# Design review: a nanobody against a pathogenicity island protein

The starting design is a 119-residue nanobody with no reliably modelled position on its target, a pathogenicity island protein. All structures and binding effects here are computed predictions, not measurements.

Target sequence: MLKEKRVTTEQMLRIQRELDRCRVYSDIECQLSGINYKNGTSGIVFTHVDIRYPYNNKSIYIYDWESPEHVEREVQKIKDVIAGEALIK

Starting design: EVQLVESGGGVVQPGGSLRLSCAASGSTDYIHNMYWYRQAAGIERELIATIFLNDFTYYVDSVKGRFTISRDNSENTMYLQMNSLRAEDTGLYYCAAASPKYGEEKIYWGQGTLVTVSS

Predicted structure:
């Protein structure tokens, strides 16, 4: 079964812009990337580079086929990491 | 299932250059970030370079300005161009790729390619 979008393209754009604003004002070593898939769905990948992770980095993935409630929770996790308040668990 | 195979390692003099390749095969649609790690004798494996899906890159300070990571998505191949090589760059070089899963990441590793910098 192919995945169906549950978060609109405009909502994903707003999320990316919001997280990028947080990122550029932070001194946390991290990257935020957008991805489009061939089936028309999309995602956002946040990677935190930190020696405390087993392989010096860890990522949070946000996909437009996930529930909006789940996406909001993952966005908040990314904000907490960008603010220096948490690691990715 | 993803398989990663490195190539391009060898013996080179200080100041020389090498270009490493990492060919990905299998279920590559969900590979997002790709990485180069290296491991010298008696030292834990360390991350040295990352290439993100948007082709932004990240380097540790010890290789910044000397190494360049790149990717050709049409060939599912990542590269590491290593210039101005030093004896301290000697080691086994691994490519790695992260595949996302709910609640976890799965890291796929190549078998490594040996780089020896000596006169």

Numbering runs sequentially along each chain rather than following an antibody scheme. Each mutant is made from and compared with the current lead, initially the starting design.

## Glutamate 105 to aspartate

This CDR3 mutant is predicted to perform worse than the starting design. The mutation keeps the charge but shortens its reach. Neither form docks convincingly, so contacts cannot explain the loss.

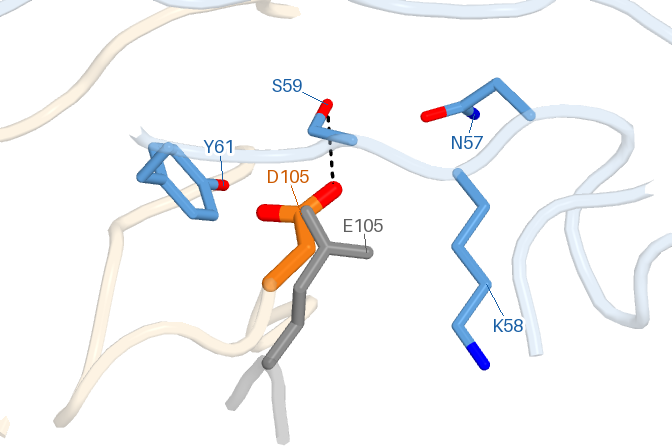
Glutamate 105 (gray) to aspartate (orange), with target Asn57, Lys58, Ser59 and Tyr61 in blue. The close-ups each come from a single predicted structure, whose polar contacts are dashed; only those that persist from model to model count as bonds in the text.

## Tyrosine 58 to alanine

Alanine at this CDR2 position is a predicted regression. It removes an aromatic ring and its hydroxyl, but with placement still uncertain, no lost contact can be identified.

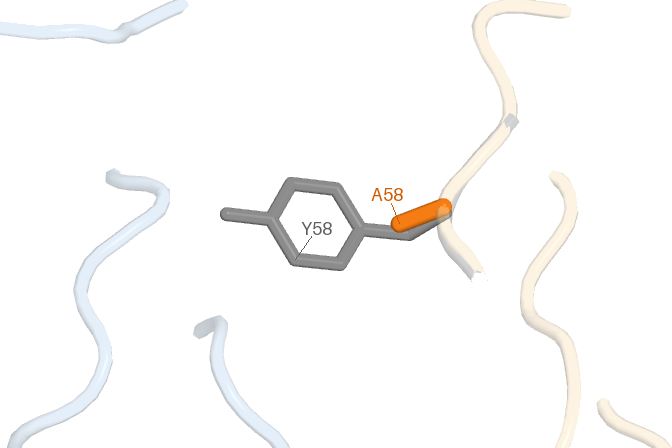
Tyrosine 58 to alanine, with the old binder laid onto the new pose.

## Asparagine 54 to leucine

This CDR2 mutation is classed as reducing predicted affinity. A polar amide becomes a similarly sized hydrocarbon, and again there is no dependable pose to interpret.

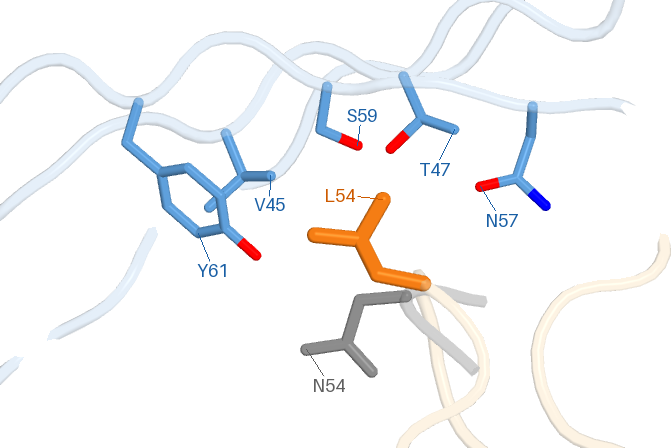
Asparagine 54 to leucine, overlaid in the new pose near target Val45, Thr47 and Ser59.

## Phenylalanine 52 to leucine

The leucine form is predicted to grip the target more tightly and becomes the current lead. The binder now adopts a credible pose, with Leu52 of CDR2 against target Thr47. A smaller hydrophobic side chain may fit where the ring could not.

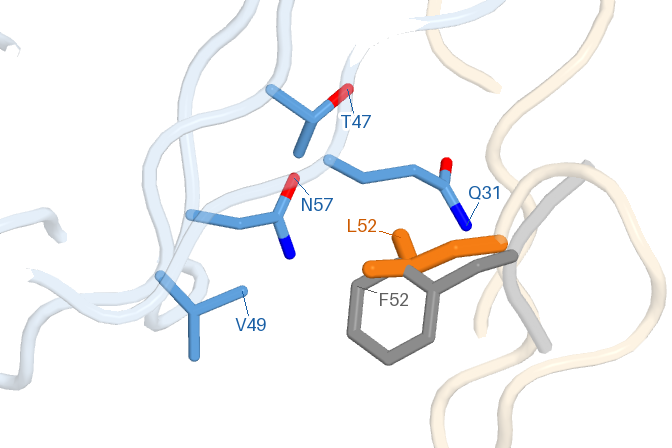
Phenylalanine 52 to leucine, overlaid in the new pose near target Gln31, Thr47, Val49 and Asn57.

## Asparagine 33 to alanine and glutamate 105 to tyrosine

This double mutant is computed to perform far worse than the current lead. In the lead, Asn33 of CDR1 hydrogen-bonds to target Ser59, while Glu105 touches and hydrogen-bonds to target Tyr61. Replacing both leaves the pose unresolved, and neither mutation can be blamed alone.

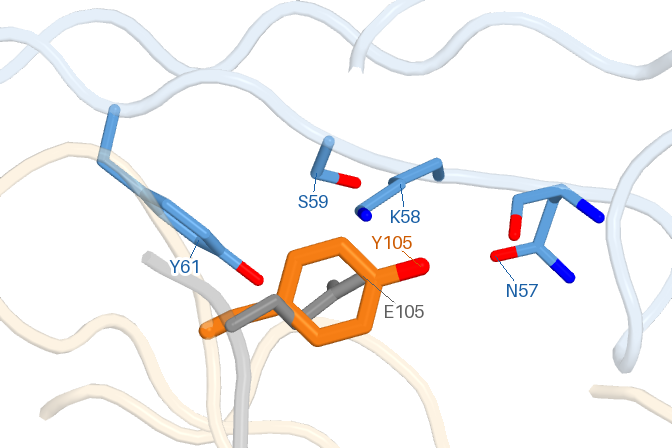
Glutamate 105 to tyrosine, laid onto the earlier pose near target Lys58, Ser59 and Tyr61.

## Phenylalanine 56 to valine and proline 100 to alanine

Together these are a predicted step back. Either CDR2 side chain at 56 only grazes target Gln31. In CDR3, Pro100 rests against target Tyr61 and Tyr63, whereas alanine keeps only Tyr61. Binder His32 gains packing against target Tyr37 and Tyr61, apparently without compensating.

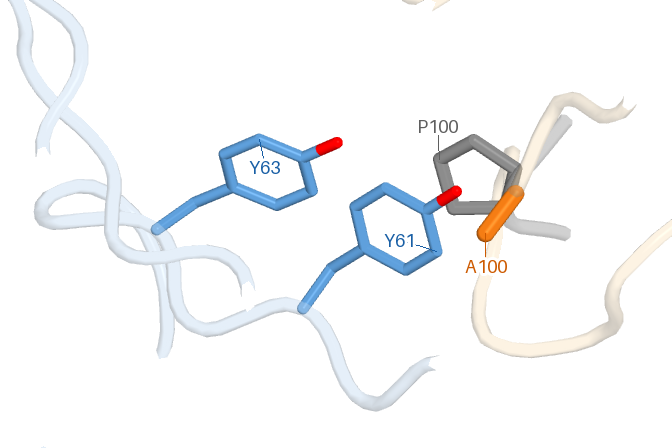
Proline 100 to alanine, with target Tyr61 and Tyr63.

## Leucine 53 to tyrosine

This CDR2 mutation sharply reduces predicted affinity. Leu53 nestles against target Ile35 and Val45 and makes a backbone hydrogen bond to target Gln31. The mutant cannot be placed reliably, suggesting that tyrosine is too bulky for this hydrophobic patch.

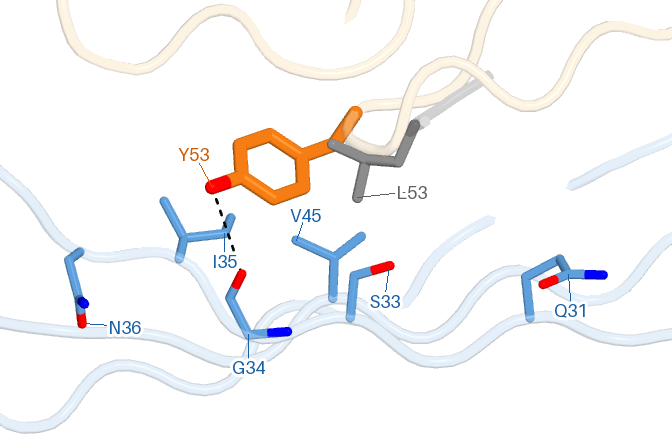
Leucine 53 to tyrosine, with target Gln31, Ser33, Ile35 and Val45.

## Proline 100 to alanine

With this mutation alone, the binder is expected to grip less tightly. Alanine still meets target Tyr61 but trades packing against target Tyr63 for a backbone hydrogen bond. Binder His32 gains contact with target Tyr61, while binder Leu53 loses its bond to target Gln31. Proline probably offers both a surface for the aromatic rings and useful loop stiffness.

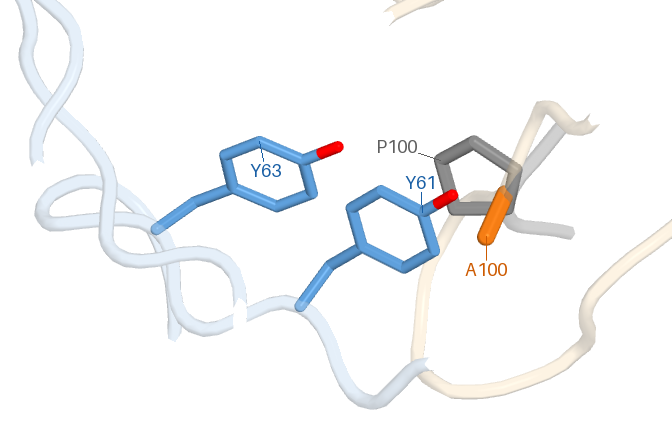
Proline 100 to alanine, beside target Tyr61 and Tyr63.

## Asparagine 33 to glutamine and alanine 98 to leucine

This mutant fares far worse than the current lead in the predictions. Asn33 bonds to target Ser59, and Ala98 of CDR3 just brushes target Tyr61. Enlarging both leaves no clear docking arrangement, perhaps through crowding at either site.

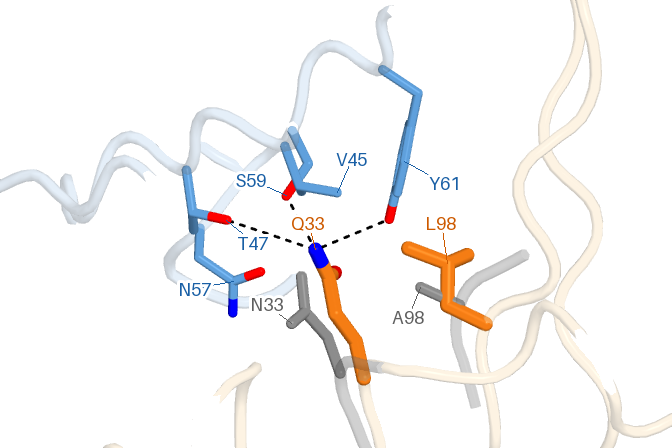
Asparagine 33 to glutamine and alanine 98 to leucine, with target Asn57, Ser59 and Tyr61.

## Aspartate 29 to alanine

This CDR1 mutation is a large predicted regression. Asp29 makes only glancing contact with target Tyr37, too little to explain why the mutant's placement becomes uncertain. Its carboxylate may instead help shape the loop.

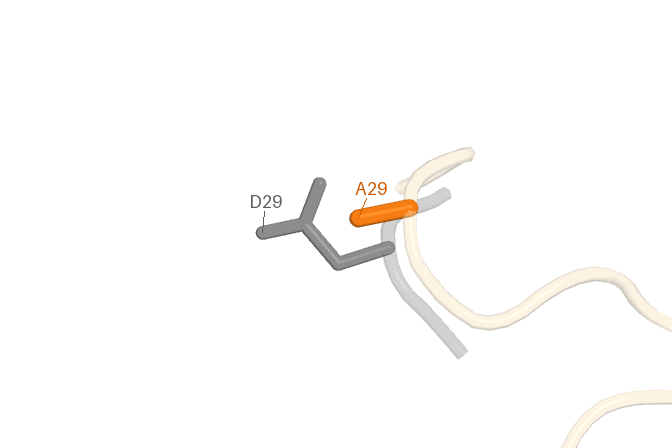
Close-up of aspartate 29 to alanine.

## Leucine 53 to isoleucine and asparagine 54 to phenylalanine

The predictions class this pair as strongly affinity-reducing. Isoleucine moves the branch point of the side chain facing target Ile35 and Val45, and phenylalanine cannot reproduce the hydrogen bond from Asn54 to target Ser33. Either could account for the unsettled pose.

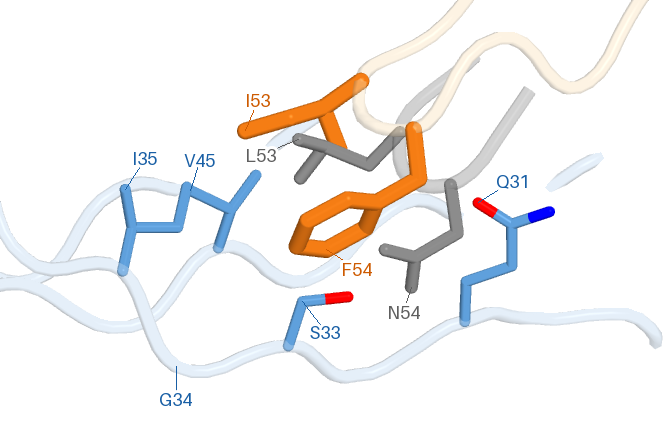
Leucine 53 to isoleucine and asparagine 54 to phenylalanine, with target Ser33, Ile35 and Val45.

## Asparagine 54 to threonine

The threonine form is predicted to hold the target far less tightly. The lead's pose, with Asn54 bonded to target Ser33, gives way to an uncertain one. Polarity alone seems insufficient, and asparagine's reach or backbone preferences may matter, which would also fit the leucine result.

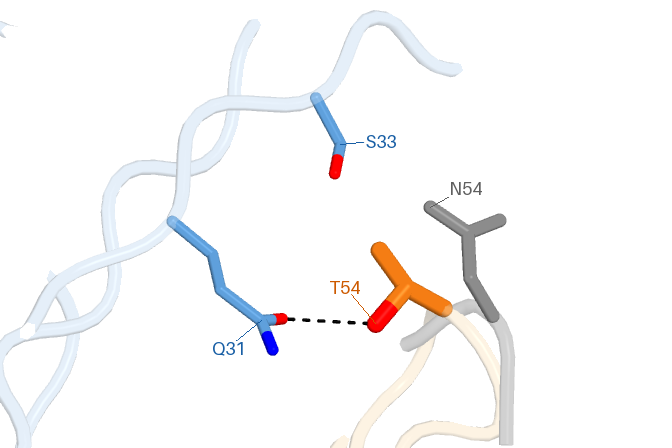
Asparagine 54 to threonine, with target Gln31 and Ser33.

## Tyrosine 30 to phenylalanine and asparagine 33 to tyrosine

This CDR1 pair is modelled as performing far worse than the current lead. Tyr30, lying against target Tyr37 and Tyr63, loses its hydroxyl, while a large ring replaces the amide bonded to target Ser59. No trustworthy pose remains. Position 33 is the likelier cause, but it has not been changed alone.

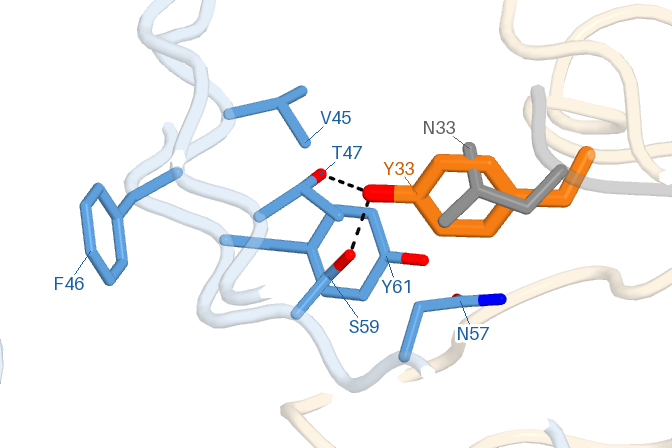
Asparagine 33 to tyrosine, with target Thr47, Asn57, Ser59 and Tyr61.

## Phenylalanine 56 to valine

On its own, this mutation is a predicted improvement and is carried forward with Leu52. Valine, like phenylalanine, scarcely reaches target Gln31, but binder Glu105 gains packing against target Ser59, so the benefit may be indirect. The earlier loss alongside alanine 100 therefore probably reflects the missing proline.

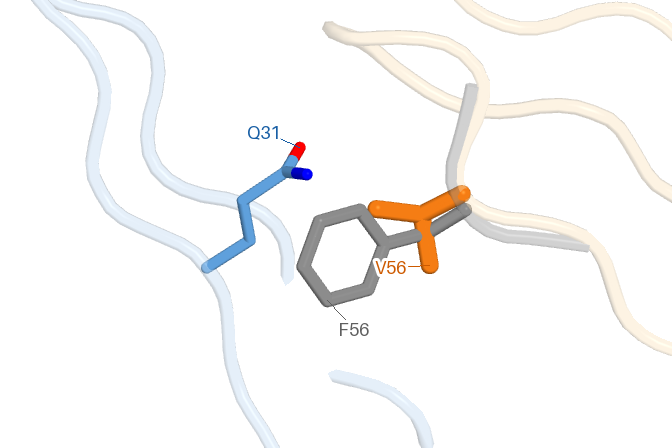
Phenylalanine 56 to valine, with target Gln31.

## Proline 100 to methionine and isoleucine 107 to serine

This CDR3 pair is classed as greatly lowering predicted affinity. A flexible chain replaces the proline against target Tyr61 and Tyr63, and a small polar group replaces the isoleucine against target Tyr55. Docking becomes doubtful, and the two effects cannot be separated.

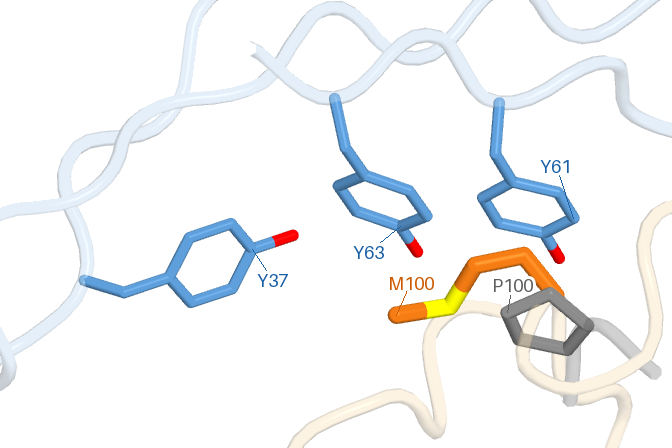
Proline 100 to methionine, laid onto the earlier pose near target Tyr37, Tyr61 and Tyr63.

## Tyrosine 30 to arginine and glutamate 104 to aspartate

This mutant is expected to grip more tightly, and both mutations join the current lead. Arg30 preserves the packing against target Tyr37 and Tyr63, as arginine often can with aromatic rings. In CDR3, Glu104 has no consistent target partner, whereas Asp104 forms a salt bridge with target Lys58. Binder Tyr102 also gains packing and a hydrogen bond with target His70. The credit belongs to the pair.

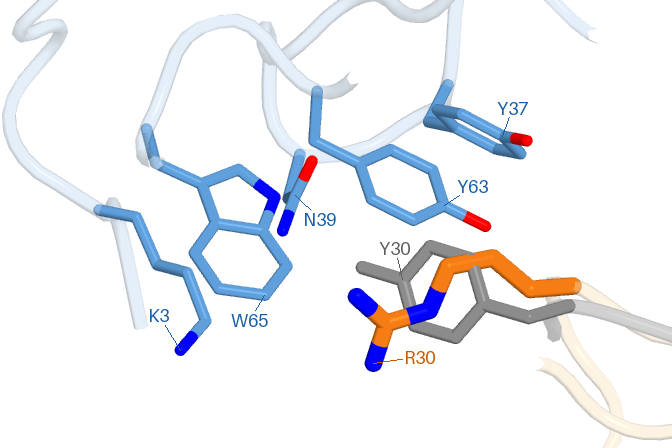
Tyrosine 30 to arginine, with target Tyr37, Asn39, Tyr63 and Trp65.

## Glutamate 105 to valine

The valine form is predicted to perform far worse than the current lead. Glu105 lies against target Ser59 and Tyr61, hydrogen-bonding to the serine's backbone and to the tyrosine. Valine's side chain cannot make these bonds, and the pose becomes unreliable. Together with the aspartate result, this suggests that length and polarity both matter.

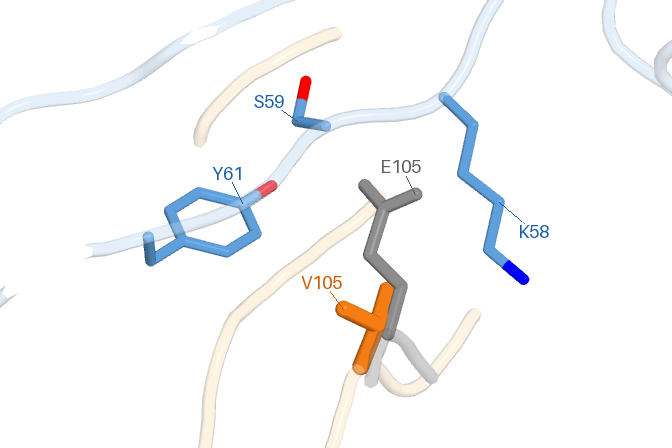
Glutamate 105 to valine, laid onto the earlier pose near target Lys58, Ser59 and Tyr61.

## Glycine 103 to histidine

This CDR3 mutation is a major predicted regression. Gly103 skims target His70, Glu74 and Lys77 on a helix. Histidine packs against His70, but binder Tyr102 loses its hydrogen bond to that residue. Glycine may provide the room or backbone shape that positions its neighbor.

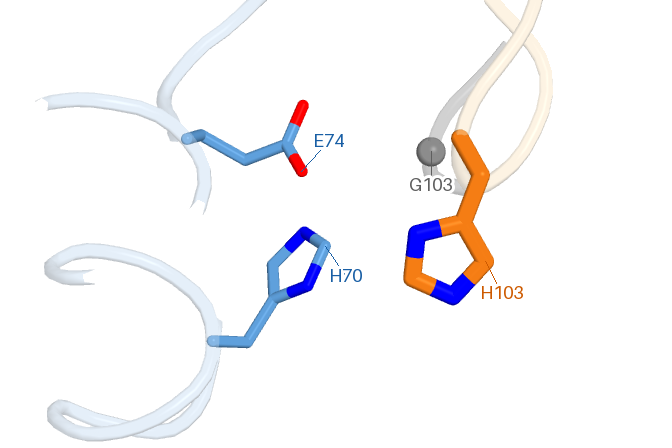
Glycine 103 to histidine, with target His70 and Glu74.

## The final design

The best design combines tyrosine 30 to arginine, phenylalanine 52 to leucine, phenylalanine 56 to valine and glutamate 104 to aspartate. It is predicted to bind far better than the start, with moderate confidence in the modelled interface.

Final sequence: EVQLVESGGGVVQPGGSLRLSCAASGSTDRIHNMYWYRQAAGIERELIATILLNDVTYYVDSVKGRFTISRDNSENTMYLQMNSLRAEDTGLYYCAAASPKYGDEKIYWGQGTLVTVSS

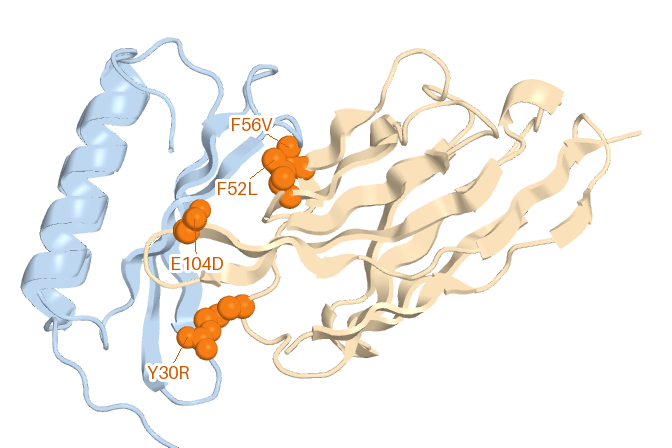
The final complex, with the target pale blue, the binder pale orange and the changed side chains as orange spheres.

## What this target wants from a binder

The predictions favor covering the target's tyrosine-rich strands and adjoining loop. Binder Arg30 and Pro100 together cover target Tyr37, Tyr61 and Tyr63, while binder Tyr35, Ile107 and framework residues Tyr37, Leu47 and Trp109 gather around target Tyr55. Binder His32 meets target Ile35 and Tyr37, and binder Tyr58 meets target Glu29 and Val49. In CDR2, leucines at 52 and 53 and valine at 56 are preferred over the aromatic alternatives tried.

The favored polar pairings are binder Asn33 with target Ser59, Glu105 with target Ser59 and Tyr61, Asp104 with target Lys58, and Tyr102 with target His70. Of these binder positions, only 105 is tested alone, and it appears to need a long polar side chain.

The predictions argue against shortening Glu105, replacing Pro100, or adding bulk at 53 or 103. They also favor keeping binder Asp29 and Asn54. Neither is among the final design's main contacts, yet replacing either carries a large predicted cost, so sparse contact does not make a position safe to change.